# Substitutions in a minibinder against a DUF177 domain-containing protein

The target is a DUF177 domain-containing protein from Actinomycetota.

Target sequence: MSSKHSFIIGITRLRKDPGSVMSFELSGTITDLKVVSSYVKDDQIIEVSGVAESVHGGILISGEVSTKWEGECRRCLNPTFGIMRIPVRELYERAGPESELSSQDDTYSYSGAIIDLQEMVKDQVLLELPLAPLCKDDCRGLCVNCGADLNLGPCECEDAAIDPRWAGLDILADKDR

Starting binder sequence: NLEEESMIRLENLRRNGRRRSYRNVKRLFYRYFRRKGVSDEEIKRLMDKLDEYIERLQRRRRQ

Modelled complex:
């Protein structure tokens, strides 16, 4: 599951000229970018744009991560969609001997003449993904008997008794009767 | 509530297959909650709770 090189910035010029800046505009995809109820599709373009600045201490990345997410409504299971635009401001420090001796899970760092933003992008998207999306605030959900989308109107199950086998799918409503 | 949200979001980061420096995780959460309008005082309390949670997770790993 190696990432592609879609989020790489070449920084040779920044390293040569302290205080210099460069703009960037990158796009790519990240696989398996999901939480329990929402995700960014494996083929969904993620855009990262902004400015990289040579500062004391490293390279400062300031910009925005944007993409579309999808999910399932927690009540009716219909697809639910949204857009995220995440402002970012992250310092990338040059990897040094102390960093090499400590943990591979340390802060963002770079070596050589490139910075790979992919880990930062993954962190920001995973943090922003909605935990329990709803398609709308007053979603009526699905009929426990036939699975009809009750947001579109009543279903034909008025005549049917509640089947106990389905009680586990939306149990609290059925048990109150 | 913000504490429950913080724990769920921490677990989301962990489940995606990467170990994170806990210093980096705290910085990410601070910026996230500040962007969402949470006061600095509330964020500091959340960070203290996150420290307790992370220490508990680290104790389990040492066994």
């Amino acid at each position: 599951m190696s990432s592609k090189h879609s989020f790489i910035i070449g920084i040779t010029r920044l390293r040569k000229d302290p205080g210099s800046v460069m703009s960037f505009e990158l796009s790519g995809t990240i696989t398996d970018l999901k939480v329990v109820s929402s995700y960014v599709k494996d083929d969904q373009i993620i855009e990262v744009s902004g400015v990289a600045e040579s500062v004391h201490g490293g390279i400062l990345i300031s910009g925005e991560v944007s993409t579309k997410w999808e999910g399932e409504c927690r009540r009716c299971l219909n697809p639910t969609f949204g857009i995220m635009r995440i402002p970012v401001r992250e310092l990338y420090e040059r990897a040094g001997p102390e960093s090499e001796l400590s943990s591979q899970d340390d802060t963002y760092s770079y070596s050589g003449a490139i910075i790979d933003l992919q880990e930062m992008v993954k962190d920001q998207v995973l943090l922003e993904l909605p935990l329990a999306p709803l398609c709308k605030d007053d979603c009526r959900g699905l009929c426990v008997n036939c699975g009809a989308d009750l947001n579109l109107g009543p279903c034909e199950c008025e005549d049917a008794a509640i089947d106990p086998r389905w009680a586990g799918l939306d149990i609290l409503a059925d048990k109150d009767r | 509530n913000l504490e429950e949200e913080s724990m769920i979001r921490l677990e989301n980061l962990r489940r995606n297959g990467r170990r994170r420096s806990y210093r980096n995780v705290k910085r990410l959460f601070y910026r996230y909650f500040r962007r969402k309008g949470v006061s600095d005082e509330e964020i500091k309390r959340l960070m203290d709770k996150l420290d307790e949670y992370i220490e508990r997770l680290q104790r389990r790993r040492r066994q």

All structures and outcomes here are computed predictions, and none has been measured in the laboratory.

## Helix 1 and its neighboring residues

Trial 1 makes the substitution R19E, which leaves the complex's predicted stability about the same. Arg19, in a binder loop, only grazes target Asp105, and Glu19 has no lasting contact, so the charge probably matters little here. The starting sequence remains the working design.

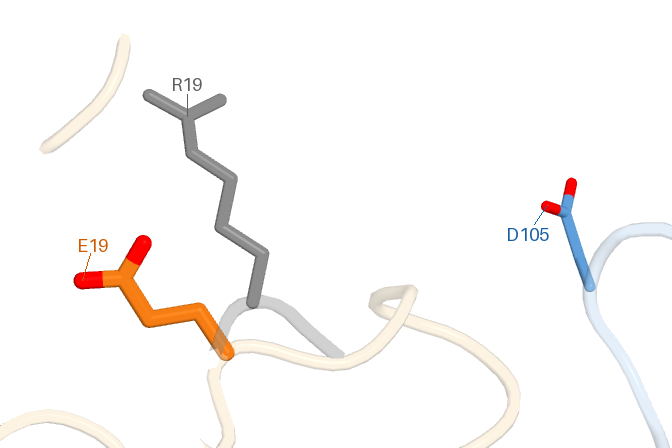
R19E beside target Asp105, with the old side chain in gray, the new one in orange and the target in blue. Throughout, dashed lines are the polar contacts of just the one model drawn; the text goes by what most predictions agree on, which may be fewer bonds.

Trial 2 combines R9L, N24F and L28A and is strongly disfavored by the calculation. In the working design, Arg9 of helix 1 hydrogen-bonds to the backbone of target Leu127 and Leu129 and lies against Leu127 and Leu131. In helix 2, Asn24 brushes target Thr107 and Tyr108, while Leu28 rests on Asp123. A leucine side chain cannot make Arg9's hydrogen bonds, but the variant cannot be placed reliably on the target and no single cause is isolated. It is dropped.

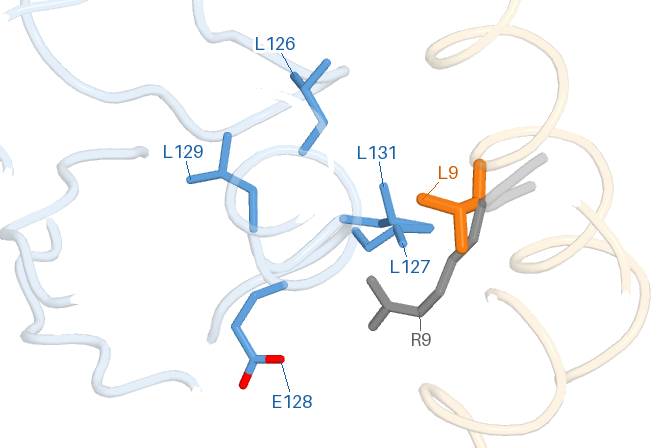
R9L with target Leu126, Leu127, Glu128, Leu129 and Leu131.

Trial 3 introduces N16D, which is predicted to stabilize the complex and enters the working design. Asn16, in helix 1, hydrogen-bonds to the backbone of target Lys34 and sits against Leu126. Asp16 gives up that bond and keeps only a faint contact with Leu126, so these contacts do not explain the gain.

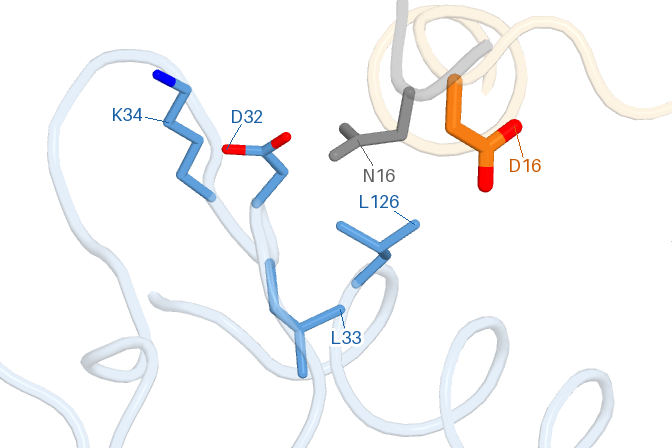
N16D with target Asp32, Leu33, Lys34 and Leu126.

## Helix 2 and the target's acidic surface

Trial 4 tests N24R, and the calculation shows no clear preference. Binder Asn24 lies against target Tyr108. Arg24 keeps this contact, reaches Asp106, hydrogen-bonds to the Thr107 backbone and forms salt bridges with Glu119 and Asp123. Binder Arg27 also gains a hydrogen bond to the target's Asp106 backbone. Arginine looks well matched to this acidic patch, yet the added contacts bring no evident benefit, and Asn24 stays.

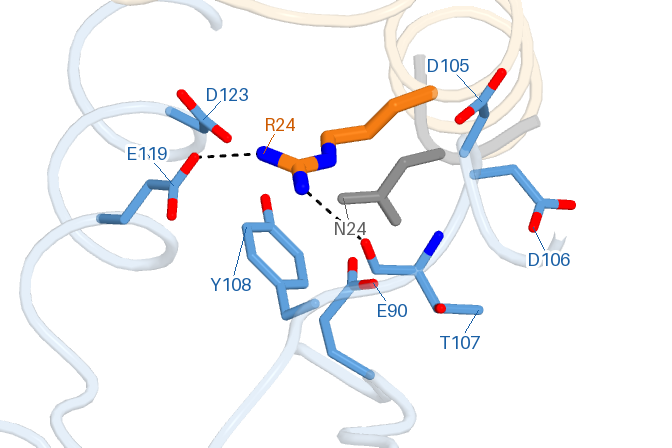
N24R among target Asp106, Thr107, Tyr108, Glu119 and Asp123.

In trial 5, L28E, R31E and Y32F together are predicted to destabilize the complex severely. Before the change, binder Leu28 contacts target Asp123, Arg31 contacts Arg89, and Tyr32 contacts Leu127 and Glu128. The variant has no dependable binding arrangement and is discarded. Repulsion between the new Glu28 and target Asp123 is plausible, although the other substitutions may contribute.

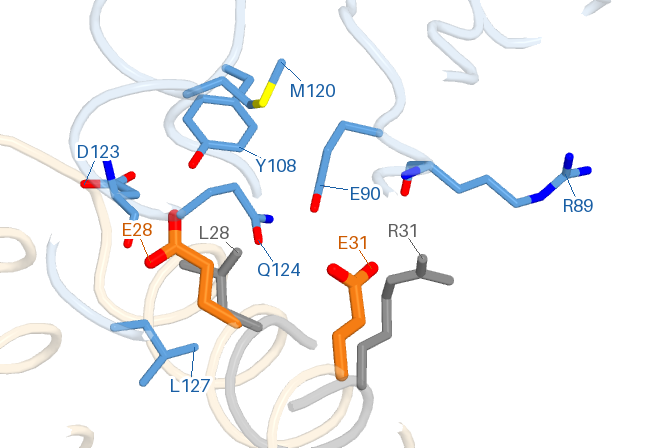
L28E and R31E, laid onto the earlier design's pose, near target Arg89, Glu90, Asp123 and Leu127.

Trial 6 joins R18L, R23A and N24R, a combination the calculation favors. Arg18, in the binder loop, forms salt bridges with target Glu119 and Asp123 but also lies close to the positive Lys122. Leu18 simply rests on Glu119. Ala23 touches target Asp105 and Asp106, where Arg23 touched Asp105, and Arg24 repeats its contacts from trial 4.

Since N24R alone has little effect, the gain appears to need at least one of the other substitutions. One reading is that Arg24 takes over the acidic partners of Arg18 while the repulsion from target Lys122 disappears. All three substitutions are carried forward.

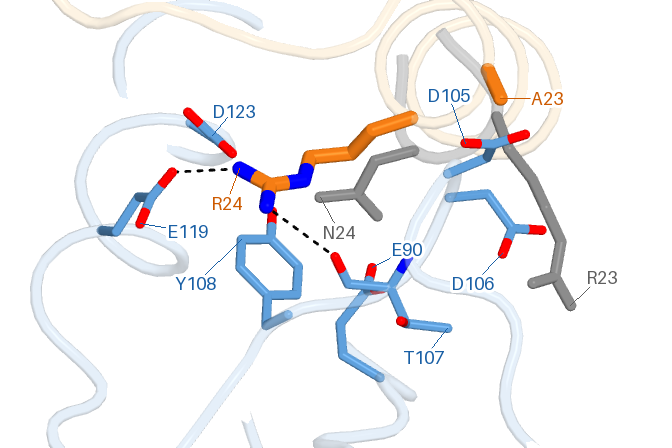
N24R and R23A with target Asp105, Asp106, Tyr108, Glu119 and Asp123.

Y32V, in trial 7, is disfavored by the calculation. Binder Tyr32 spans target Leu127 and Glu128, whereas the shorter valine reaches only Leu127. Binder Lys36 also loses its salt bridge with Glu128. New contacts from binder Leu13 and Leu28 to target Leu127, and from Arg31 to target Arg89, do not compensate. The large ring probably helps seat this part of helix 2, and it is retained.

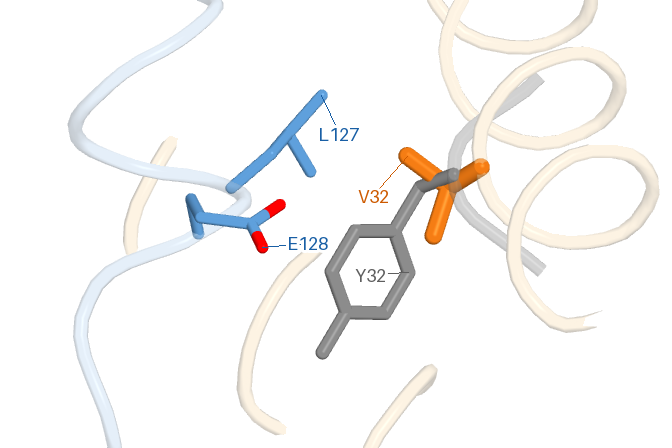
Y32V against target Leu127 and Glu128.

Trial 8 applies E4R, R31D and I54L, which are predicted to stabilize the complex and join the working design. Binder positions 4, in helix 1, and 54, in helix 3, make no sustained target contact before or after. Arg31 skims the target stretch from Pro87 to Glu90, and Asp31 sits near the like charge of Glu90. Nothing in these contacts accounts for the improvement, and no one substitution can be credited.

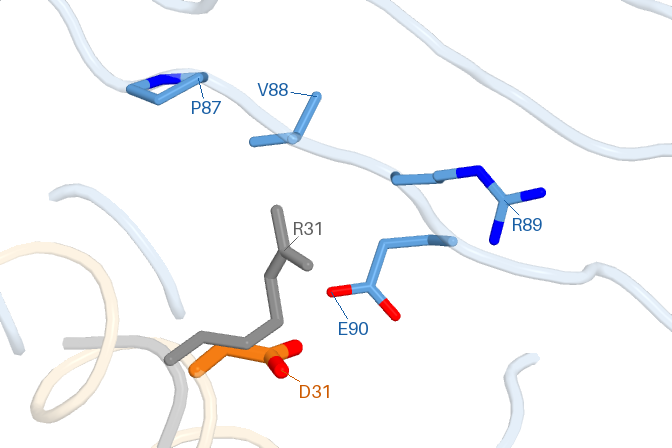
R31D beside target Pro87, Val88, Arg89 and Glu90.

With R19F, R24E and F29L, trial 9 is heavily disfavored by the calculation and is set aside. Binder Arg19 is only marginally in contact with target Glu119, but Arg24 pairs with Glu119 and Asp123, and Phe29 lies on Leu127. No reliable complex emerges for the variant. Glu24 would face acidic residues and Leu29 would offer less nonpolar surface, and either could contribute to the loss.

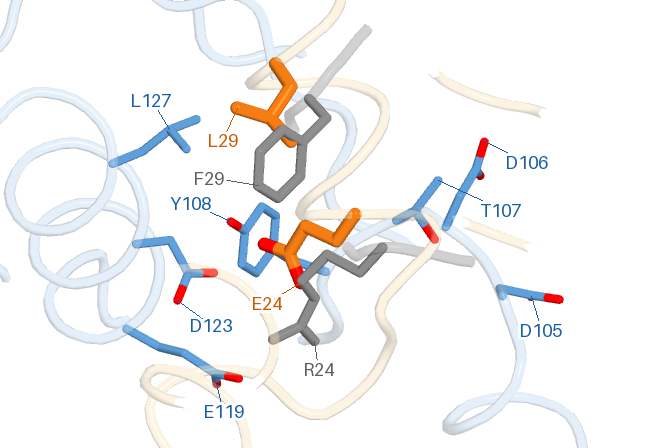
R24E and F29L, laid onto the earlier design's pose, with target Asp106, Tyr108, Glu119, Asp123 and Leu127.

## The interface rim and outlying positions

Trial 10 introduces L2R, R34K and L57A, with a large predicted destabilization. Binder Leu2 near the N terminus, Arg34 in helix 2 and Leu57 in helix 3 all lack persistent target contacts, yet the variant has no trustworthy placement. The contacts offer no explanation, though an effect on the binder's own fold is possible. The working design is unchanged.

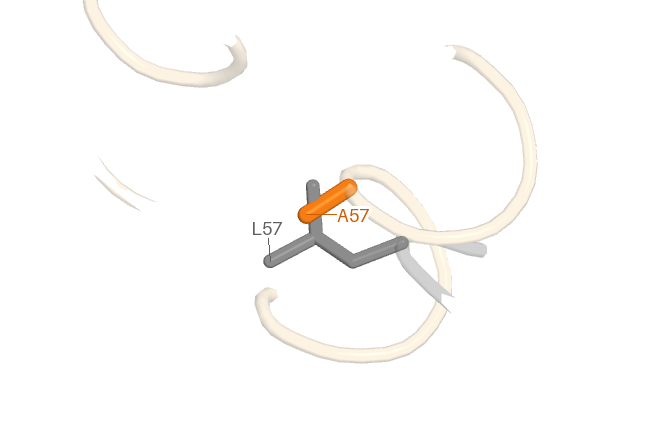
L57A, laid onto the earlier design's pose, with no target residue close enough to be drawn.

For R15S, L18E and Y53R in trial 11, the calculation is essentially indifferent. Ser15 loses the slight contact of binder Arg15 with target Val36, and position 53 stays clear of the target. Where binder Leu18 rests on target Glu119, Glu18 brings a like charge close to it but forms a salt bridge with Lys122. Attraction and repulsion may roughly cancel. None of the substitutions is kept.

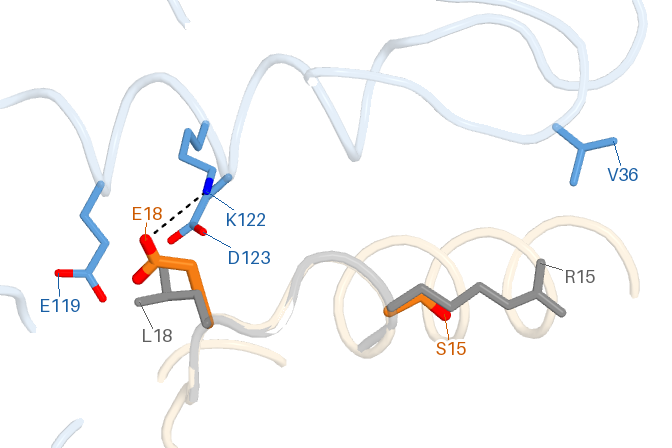
L18E and R15S with target Val36, Glu119, Lys122 and Asp123.

Trial 12, comprising E5I, R9V and S21D, is predicted to destabilize the complex sharply and is not adopted. In the working design, Glu5 lies against target Leu131, Arg9 bonds to the backbone of Leu127 and Leu129, and Ser21 hydrogen-bonds to the Asp105 backbone. The variant's position on the target is unresolved. Valine cannot supply Arg9's bonds, and Asp21 would add negative charge beside an acidic target loop, but these effects cannot be separated.

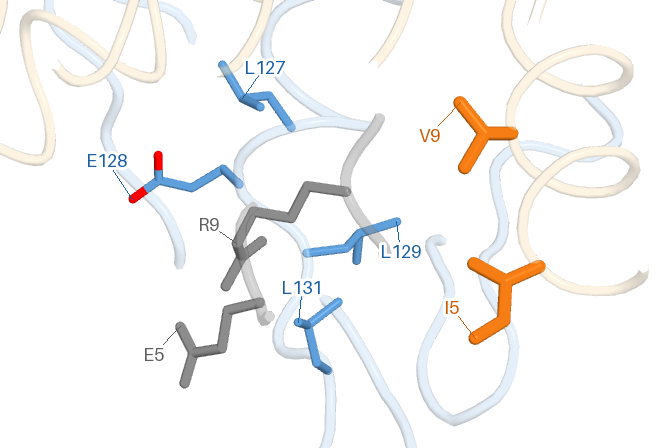
R9V and E5I, laid onto the earlier design's pose, with target Leu127, Glu128, Leu129 and Leu131.

The calculation strongly disfavors E5D, A23L and R24S in trial 13, and they are dropped. They shorten the binder side chain on target Leu131, add bulk where Ala23 meets target Asp105 and Asp106, and remove Arg24's salt bridges to target Glu119 and Asp123. No convincing complex is modelled. With Arg18 already gone, Arg24 may matter more than it does in trial 4, although its role is not isolated.

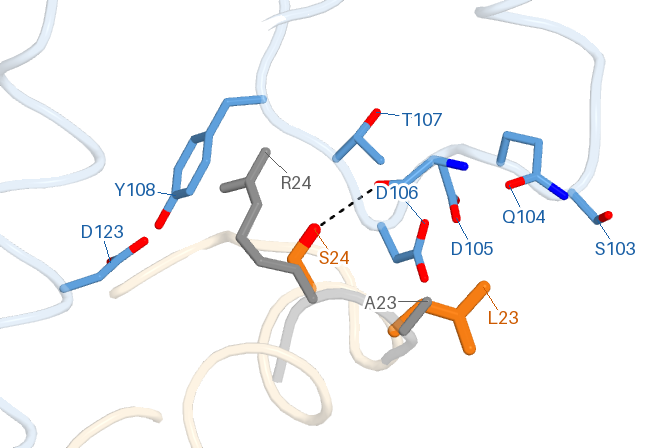
R24S and A23L with target Asp105, Asp106, Thr107, Tyr108 and Asp123.

## Helix 1 and the target's leucines

Trial 14 tests L13F, which has no appreciable effect on predicted stability. Binder Leu13 lies against target Asp123 and Leu126. Phe13 keeps these contacts and extends to Leu127, while binder Asp16 gains a contact with target Lys122. The site seems to accommodate a larger nonpolar group without rewarding it, so Leu13 stays.

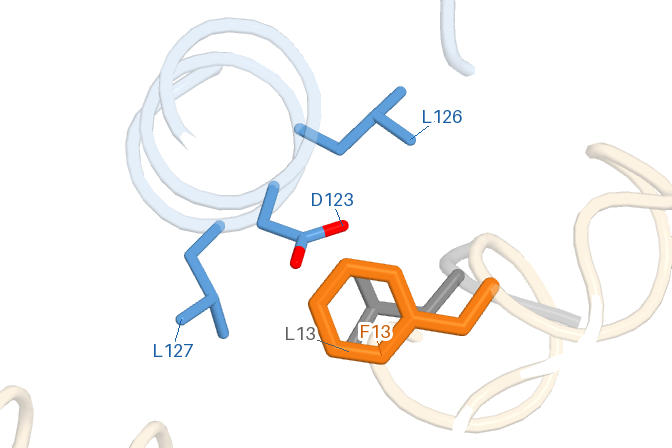
L13F against target Asp123, Leu126 and Leu127.

In trial 15, R9H is strongly disfavored by the calculation. Binder His9 still touches target Leu127 and Leu131 and hydrogen-bonds to the Leu127 backbone, but the bond to Leu129 is gone. Binder Lys36 also loses its salt bridge with target Glu128. This single substitution suggests that arginine's reach and multiple hydrogen-bond donors matter here, which is consistent with the leucine and valine variants of trials 2 and 12. Arg9 is retained.

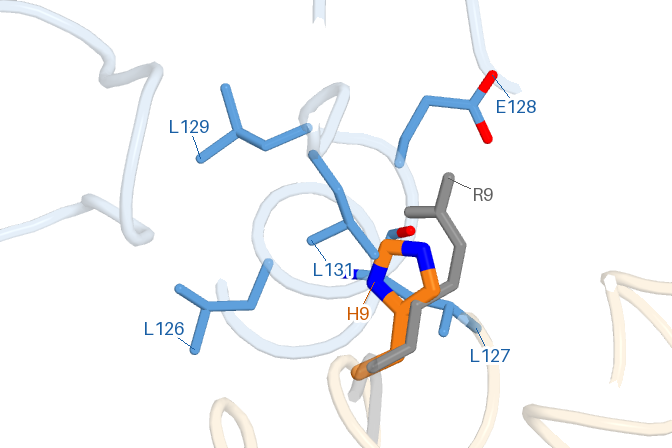
R9H with target Leu126, Leu127, Glu128, Leu129 and Leu131.

Trial 16 combines N12M, L13N and L18R, which are predicted to destabilize the complex greatly. Beforehand, binder Asn12 contacts target Val35, Leu13 contacts Asp123 and Leu126, and Leu18 contacts Glu119. The variant finds no well-defined position and is discarded. Polar Asn13 may suit target Leu126 poorly, and Arg18 may compete with binder Arg24 for the same acidic partners, but neither idea is tested alone.

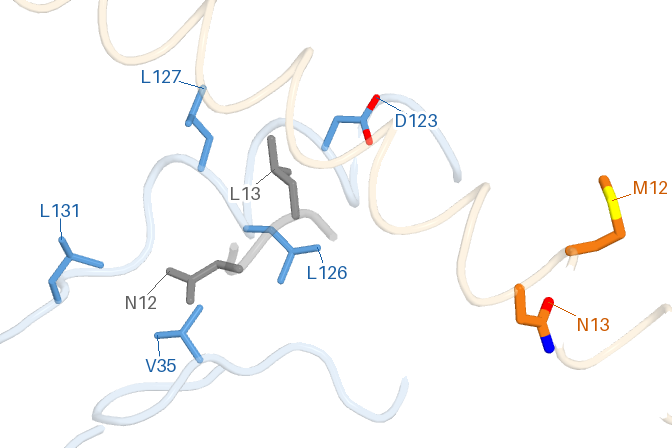
N12M and L13N, laid onto the earlier design's pose, with target Val35, Asp123, Leu126, Leu127 and Leu131.

## The whole interface

The best design overall is that of trial 8, which carries E4R, N16D, R18L, R23A, N24R, R31D and I54L. The calculation favors it over the start by a wide margin and models its interface with confidence.

Final binder sequence: NLERESMIRLENLRRDGLRRSYARVKRLFYDYFRRKGVSDEEIKRLMDKLDEYLERLQRRRRQ

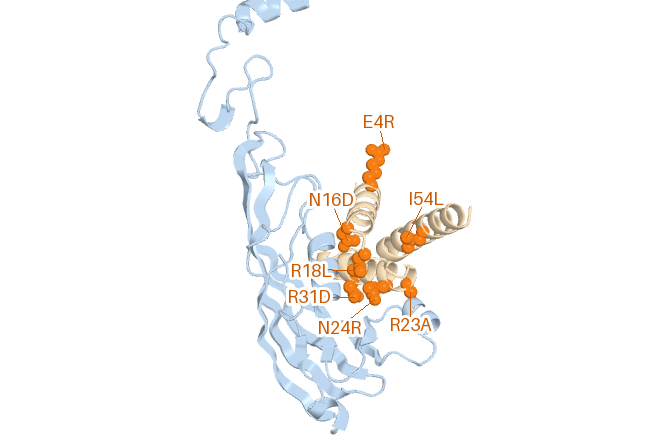
The final complex, with the target in pale blue, the binder in pale orange and the side chains that differ from the start as orange spheres.

The predictions favor a binder that covers target Leu126, Leu127 and Leu131 while satisfying the nearby backbone and charges. The clearest preferences are for arginine at binder position 9, bonding to the backbone of target Leu127 and Leu129, and for tyrosine over valine at 32, against Leu127. Position 13 accepts leucine or phenylalanine. Binder Leu28 and Phe29 add nonpolar contact, although they are changed only in combination with other positions.

Around this patch, the favored design meets the target's acidic residues with positive side chains. Binder Arg20 pairs with Asp123, Arg24 with Glu119 and Asp123, Arg27 with Glu90, and Arg35 and Lys36 with Glu128. Binder Asp16 forms a salt bridge with target Lys122 in the final model, a possible reason for its benefit. Arg24 is favored only together with Leu18 and Ala23, so more salt bridges do not by themselves ensure a better predicted complex.

The predictions argue against shorter side chains at binder position 9 and a small one at 32. Less directly, they caution against acidic residues at 24 or 28 and a polar residue at 13. Positions away from the target also need care, since substitutions confined to them can cause a large predicted loss.